# Fitting a helical minibinder to CheV

The binder covers a mixed surface on Pseudomonas CheV, a chemotaxis protein. A loop runs along one side of a patch of nonpolar strand residues, a helix lies on another, and charged side chains dot the rim.

The CheV sequence, which may be one domain of the protein: MKQNLLIFSLGAHERFAVDVSNTKEIVPLGDLNQIPGSSALVLGVARVRDAVIPVVDTQGILFNKPSIQKPLMAIVLDLEEPIALAVSAVSHVHKFDHELHAHDVGKGAYVELVIQDDQGLIQKLRAKNLFSRITQARTPLQEHAA

The starting 66-residue minibinder: SEEEVVEELKKVYEFLKRGEEEEAVKKLREILEKLSDRELNLLRVISKILGANEKWKKVLDRLPIQ

Modelled complex:
């Protein structure tokens, strides 16, 4: 199956992806009001046009540790439960046939596939599991090291 | 304004941190009665996020936010 993937980074050399079909827009990340008593993995909420959207610490969720670096961009996803991914940089759109280059996924609940190209690895994210991380308690074993 | 809603929620959370659940409910009810439709929409999204916090959940479940 061929997919158009939006490639982005979180402040280091690792590359990540989401489906372009789920991407509504990409905006610079402005200052956000922190929501009192929310997880440190939630940077705040933003109103994008008429929708109120949670902005999440994508790196913090993936590494189970709030990020130290300030993200610069937000990828607004057009999911049933809208979410914006705070990221360091958005690179490009890449058409990918993941059946030919995909590797077994053993990286926990947030990575759907690991894809190899001639530049190295790309981690395709399960975007709606990022939303679940900030709104619902899951099994305790989904934390740290999972 | 939506910024004002977040500021008022800080006051509610101060009650929750002190274990003053009844005061938190009273304050949140007062906030709800004054919200515009846009502000209520904001609070509904915020409530989904705050529902992961046990202290907030106890208060939010007692009010008609949905």
């Amino acid at each position: 199956m061929k997919q158009n993937l939006l490639i982005f980074s979180l402040g280091a050399h690792e590359r990540f992806a989401v489906d372009v079909s789920n991407t509504k827009e990409i905006v610079p990340l402005g200052d956000l009001n922190q929501i009192p008593g929310s997880s440190a993995l939630v940077l705040g909420v933003a109103r994008v046009r008429d929708a109120v959207i949670p902005v999440v610490d994508t790196q913090g969720i993936l590494f189970n540790k709030p990020s130290i670096q300030k993200p610069l961009m937000a990828i607004v996803l057009d999911l049933e439960e809208p979410i914006a991914l705070a990221v360091s940089a958005v690179s490009h759109v890449h058409k990918f046939d993941h059946e030919l280059h995909a590797h077994d996924v053993g990286k926990g609940a947030y990575v759907e596939l690991v894809i190899q190209d001639d530049q190295g690895l790309i981690q395709k994210l399960r975007a709606k599991n990022l939303f679940s991380r900030i709104t619902q308690a899951r099994t305790p074993l989904q934390e740290h090291a999972a | 304004s939506e910024e004002e809603v977040v500021e008022e929620l800080k006051k509610v959370y101060e009650f929750l941190k002190r274990g003053e659940e009844e005061e938190a409910v009273k304050k949140l009810r007062e906030i709800l009665e004054k919200l515009s439709d846009r502000e209520l929409n904001l609070l509904r999204v915020i409530s989904k996020i705050l529902g992961a916090n046990e202290k907030w959940k106890k208060v939010l479940d007692r009010l008609p936010i949905q």

All the structures and outcomes here come from computation, and none from experiment.

At the start, the binder's helix 3 lays L42, V45, I46, I49 and L50 across target residues that include I35, V52 and P54. Binder K10, Y13, N53 and W56 meet the target's P36–G37 loop, while binder E2 and K48 form salt bridges with target R47 and E81, respectively. Every swap below is in the binder and is made on the running best.

## Helix 2 and the end of helix 3

Q: Is predicted binding to CheV enhanced by the L32I variant?

A: No, it is essentially unaltered. Position 32 sits in helix 2, where neither leucine nor isoleucine keeps in touch with the target. A few contacts shuffle elsewhere, and the starting design stays.

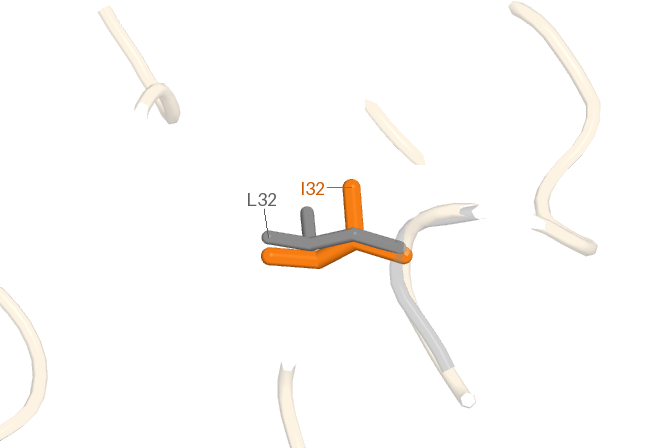
L32I, with the old binder laid onto the new pose, the old side chain gray and the new one orange; target residues would be blue, but none is near enough to draw. These views use one predicted model apiece and draw its polar contacts as dashes; the text follows the consensus of the predictions, so the two can differ.

Q: Does A52G undermine what the running best already does well?

A: No, it is predicted to build on it, and becomes the running best. At the end of helix 3, alanine only grazes target I134 and T135, whereas glycine makes a backbone-to-backbone hydrogen bond with target R138. Losing the methyl group may let the chains approach more comfortably. Binder R38 also gains a salt bridge with target D50.

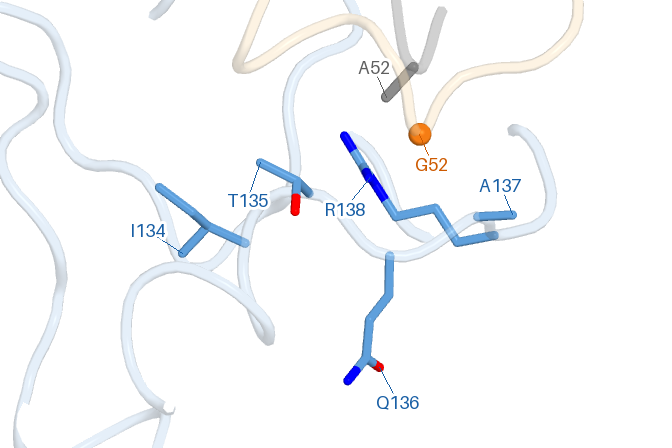
A52G beside target I134, T135, Q136, A137 and R138.

Q: Is this a worse binder after G51A?

A: No, it is predicted to bind about the same. Glycine and alanine both just brush target T135. Alanine generally suits a helix, but it adds no contact here and is not kept.

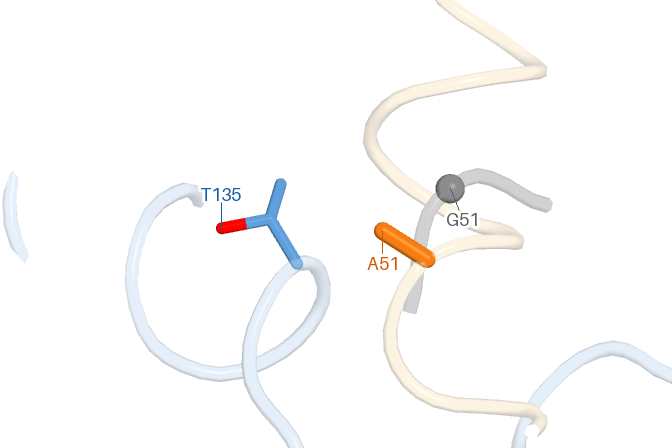
G51A beside target T135.

## Along the target's N33–G37 loop

Q: Does V6L enhance modelled binding?

A: No, it is essentially unaltered. In helix 1, valine skims target N33 through P36, and the longer leucine settles against N33. Binder I46 meanwhile loses contact with target V45, perhaps offsetting the gain. Valine stays.

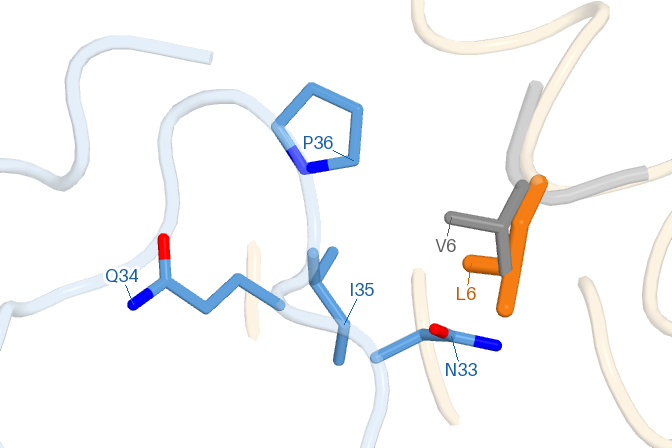
V6L with target N33, Q34, I35 and P36.

Q: Does W56I undermine the running best?

A: Yes, it is predicted to weaken binding. The helix 4 tryptophan rests against target G37 and hydrogen-bonds to the backbone of target P36. Isoleucine still reaches G37 but has no ring NH to donate, which probably explains the loss.

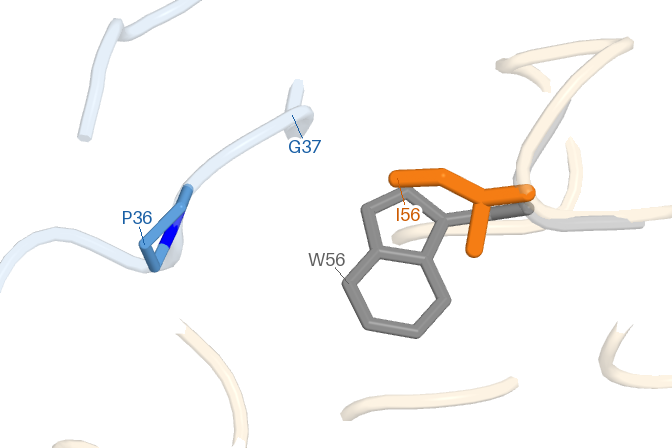
W56I with target P36 and G37.

Q: Is the binder worse after K10R?

A: No, computed binding is about the same. Lysine lies against target P36 and A146, and arginine keeps the P36 contact, as might be expected of another long, positive side chain. Binder G52 gains a backbone hydrogen bond with target T135, but the running best stands.

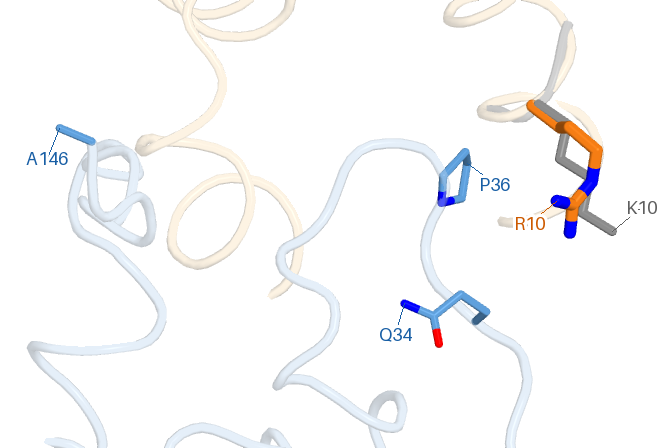
K10R with target Q34, P36 and A146.

## The R47 rim and the binder's helices

Q: Is binding enhanced by E2Q+Y13F+I46E?

A: No, it is predicted to be greatly diminished, and the pose shifts. Q2 gives up the salt bridge to target R47 and leans on target V52, while F13 keeps tyrosine's loop contacts. E46 still meets target I35 but loses target V45. Placing a charge against that nonpolar patch is a plausible cost, though the swaps cannot be separated.

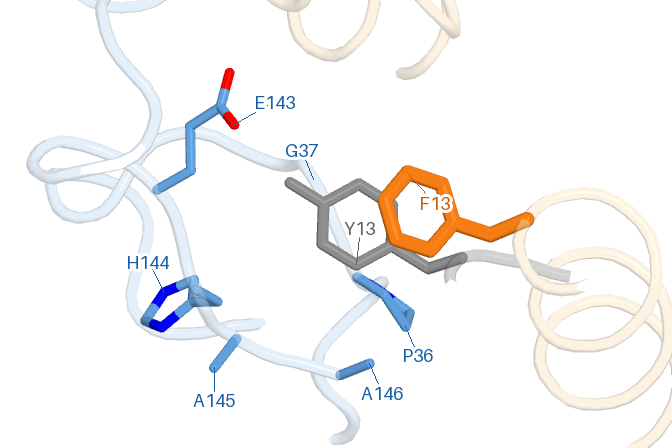
Y13F with target P36, G37 and E143 through A146.

Q: Does Y13K+N41I+L42F undermine the running best?

A: Yes, severely, according to the prediction. K13 keeps target P36 but loses G37, and I41 cannot make asparagine's hydrogen bond to target R47. F42 adds target V45 to leucine's contact with target V52. Binder W56 also loses its hydrogen bond, so the extra nonpolar contact seems a poor trade for the polar ones.

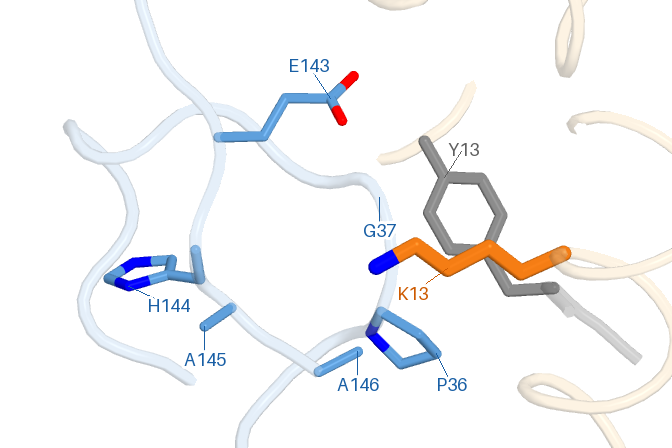
Y13K with target P36, G37 and E143 through A146.

Q: Is the binder worse after L32I, now that it carries A52G?

A: No, it is again predicted to bind about the same. Neither side chain engages the target from helix 2, and leucine stays.

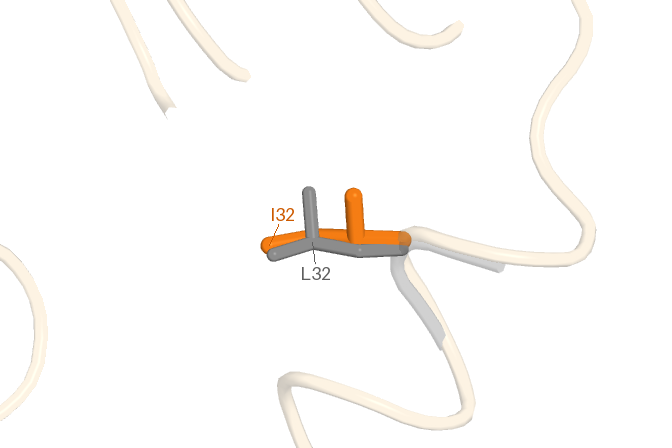
L32I, with no target residue near enough to draw.

Q: Is binding enhanced by E2M+L9Q+K48R?

A: No, modelled binding falls sharply. M2 lies across target V45, R47 and V52 but forfeits the R47 salt bridge. Q9 turns a glancing contact with target P36 into a hydrogen bond to its backbone, and R48 retains the salt bridge to target E81. Binder R38 loses contacts with target R47 and D50. The missing acid at position 2 may matter, but it is not tested alone.

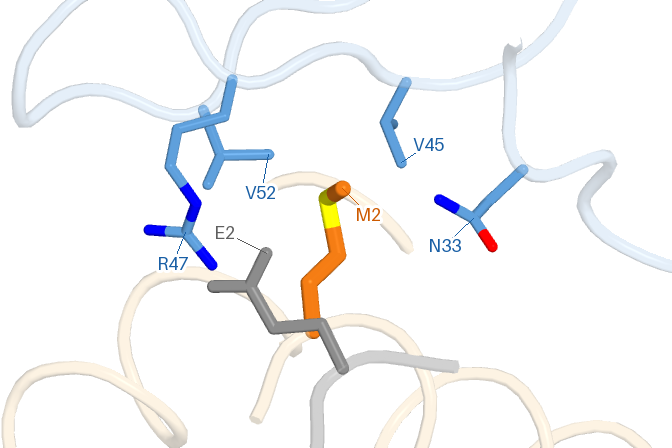
E2M with target N33, V45, R47 and V52.

## Helix 3 across the nonpolar patch

Q: Does L16I+V45L+G51A undermine the running best?

A: No, it is predicted to build on it, and all three swaps carry forward. Position 16 stays clear of the target, and A51 merely grazes target A137. At binder position 45, valine touches target V52, whereas leucine reaches target P54, E81, P82 and F131. That fuller fit is the likeliest explanation, especially as G51A alone changed little, but no variant isolates it. Binder E3 also gains a salt bridge to target R47 and binder E7 a hydrogen bond to target N33, while binder R38 sheds some contacts.

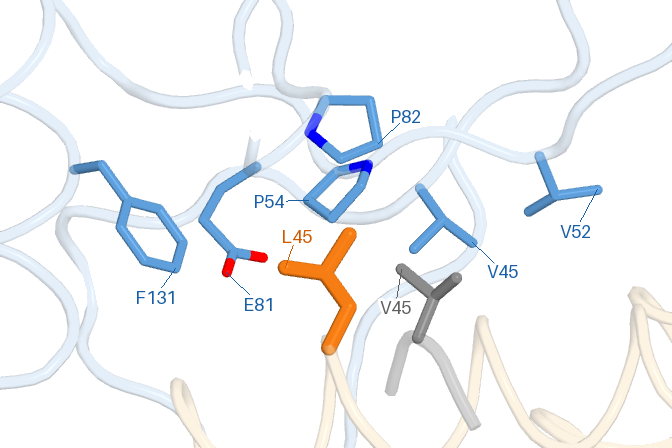
V45L with target V45, V52, P54, E81, P82 and F131.

Q: Is the binder worse after R38E?

A: Yes, it is predicted to bind far worse. Arginine sits near the like-charged target R47 and hydrogen-bonds to the backbone of target D50. Glutamate replaces this with an appealing salt bridge to R47. However, binder E3 loses its own bridge to R47, and binder E7 and K10 lose their hydrogen bonds to target N33. The new acid may compete for R47 and unsettle helix 1.

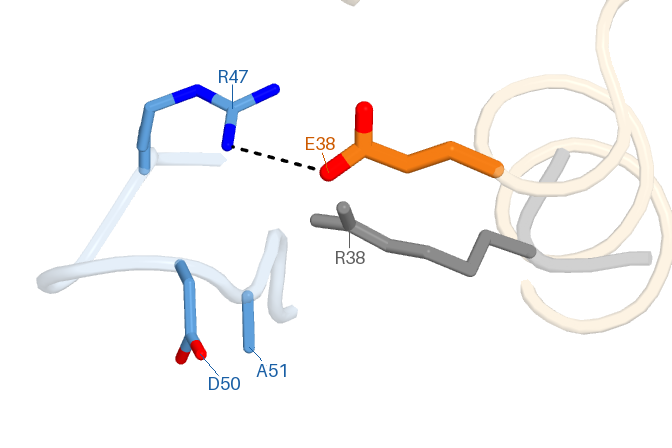
R38E with target R47, D50 and A51.

Q: Is binding enhanced by R38I+L45V+I49H?

A: No, it is predicted to be greatly diminished, and no reliable pose emerges. The swaps remove the arginine that bonds to target D50, shorten the leucine that reaches target F131, and put a polar ring where isoleucine meets target P54 and I134. Without a trustworthy structure, the new contacts cannot be read.

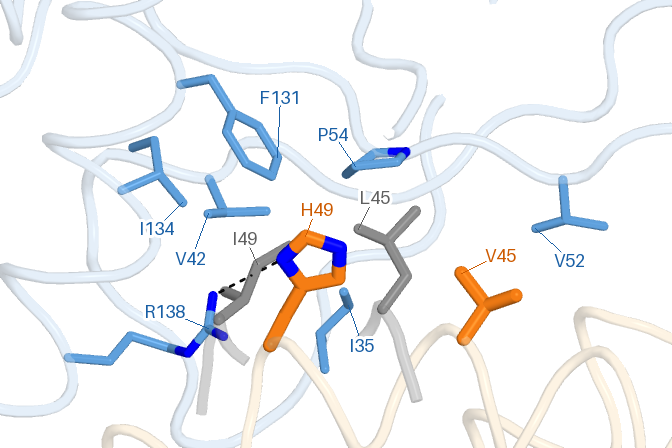
I49H and L45V with target I35, V42, V52, P54, F131, I134 and R138.

Q: Does K10L+I49T+A51Y undermine the running best?

A: Yes, computed binding drops steeply. L10 stays against target P36 but cannot hydrogen-bond to target N33. T49 meets target V42, F131 and I134 while losing P54, and its hydroxyl may be ill suited to such nonpolar company. Y51 finds no lasting partner, not even alanine's faint contact with target A137.

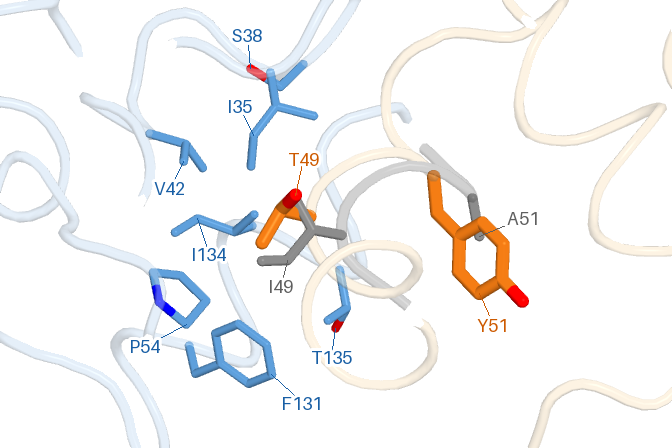
I49T and A51Y with target I35, S38, V42, P54, F131, I134 and T135.

## The target-facing side of helix 1

Q: Is the binder worse after E3Q+E7R+L9A?

A: Yes, far worse in the prediction. Neutral Q3 loses the salt bridge to target R47, and R7 loses glutamate's hydrogen bond to target N33. A9 still touches target P36, as leucine does. With binder K10 also releasing N33, helix 1 appears to lose much of its polar grip.

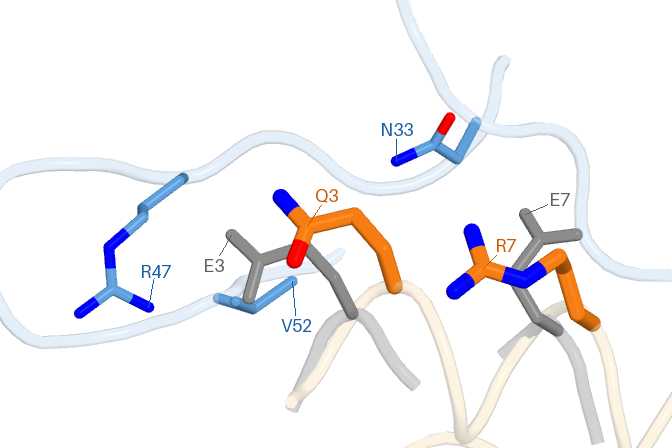
E3Q and E7R with target N33, R47 and V52.

Q: Is predicted binding enhanced by Y13H?

A: No, it is essentially unaltered. Tyrosine covers target P36 and G37, while histidine covers only P36. A smaller flat ring seems sufficient against the proline, though tyrosine stays.

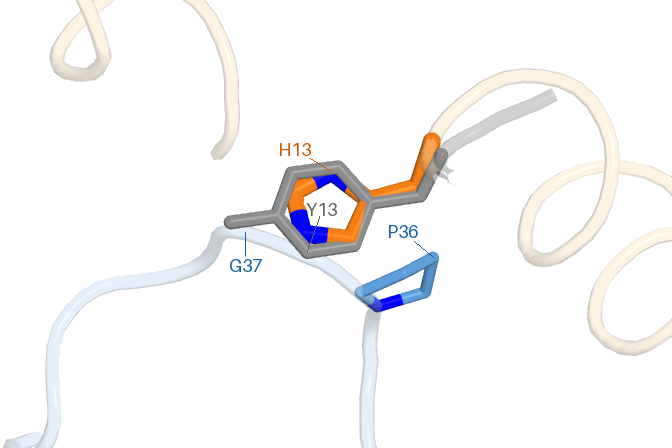
Y13H with target P36 and G37.

Q: Does E3D+Y13N+L45E undermine the running best?

A: Yes, it is predicted to weaken binding greatly. The shorter D3 no longer bridges to target R47, and N13 keeps target P36 but not G37. E45 abandons leucine's contacts with target P54, E81, P82 and F131 for target V52. An acid probably fits badly in a mostly nonpolar niche edged by target E81, although the other swaps may contribute.

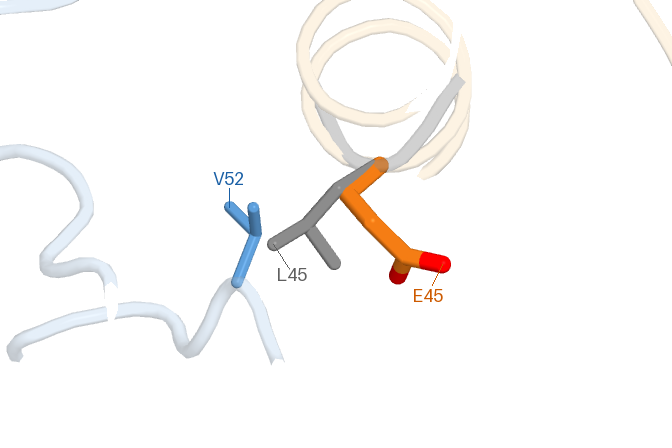
L45E beside target V52, with the old binder laid onto the new pose.

## Where helix 3 meets the target's helix and strands

Q: Is the binder worse after E3Q+Y13E+G52L?

A: Yes, it is expected to bind far worse. Q3 again loses the bridge to target R47, and E13 touches target P36 without G37. L52 presses against target I134, T135 and Q136, which glycine at most brushes. Since glycine also beat alanine, bulk here may hold the chains apart, but this variant cannot prove it.

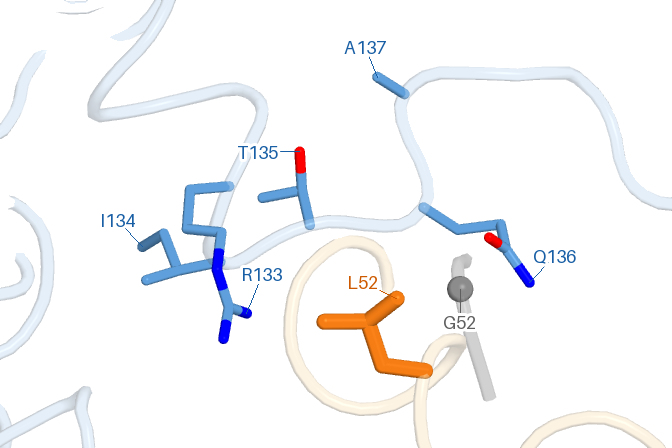
G52L with target R133 through A137.

Q: Is binding enhanced by L45M+I46M+A51V?

A: No, the prediction has it greatly diminished. Of leucine's partners, M45 keeps only target P54. M46 meets target I35 as isoleucine does, and V51 loses the light touch on target A137. All the new side chains are nonpolar, so shape may matter as much as greasiness.

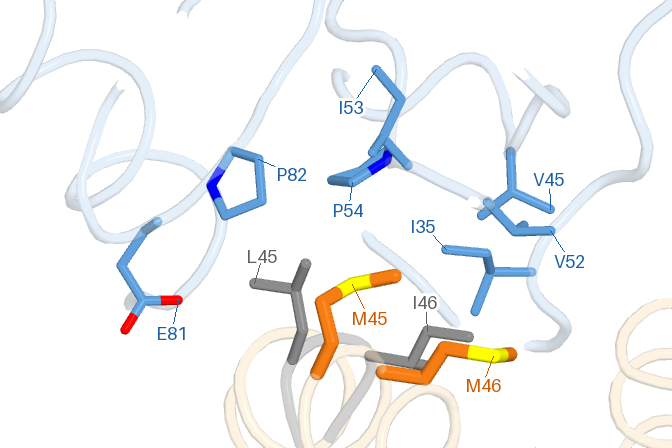
L45M and I46M with target I35, V45, V52, I53, P54, E81 and P82.

## What CheV wants from a binder

The best design overall carries L16I+V45L+G51A+A52G. It is predicted to bind far better than the start, with a confidently modelled interface.

Its sequence: SEEEVVEELKKVYEFIKRGEEEEAVKKLREILEKLSDRELNLLRLISKILAGNEKWKKVLDRLPIQ

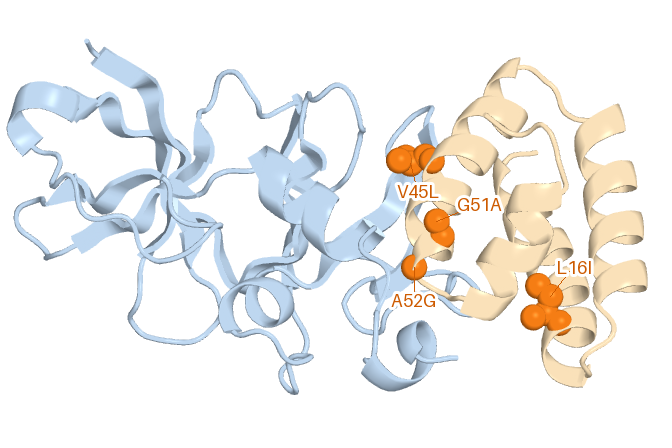
The whole final complex, with the target pale blue, the binder pale orange and the side chains that differ from the start as orange spheres.

The predictions favor a nonpolar face on helix 3, made of binder L42, L45, I46, I49 and L50, over target I35, V52, P54, F131 and I134. Leucine fits position 45 most fully among the residues tried, and glycine is preferred at position 52, next to the target's helix.

Around that core, they favor polar anchors. Single swaps support binder W56 and R38, which hydrogen-bond to the backbones of target P36 and D50, respectively. Binder E2 and E3 pair with target R47, binder E7 and K10 bond to target N33, and binder K48 pairs with target E81, though the evidence for these is less direct. Binder position 13 accepts either a tyrosine or a histidine ring against target P36, and the conservative swaps tried alone at binder positions 6, 10, 32 and 51 matter little.

The predictions argue against an acid at binder position 38, even though it makes a salt bridge, and against losing the hydrogen-bond donor at position 56. On the weaker evidence of combined swaps, they also discourage removing the helix 1 glutamates, adding bulk at positions 51 and 52, and putting polar or charged side chains at positions 45, 46 and 49.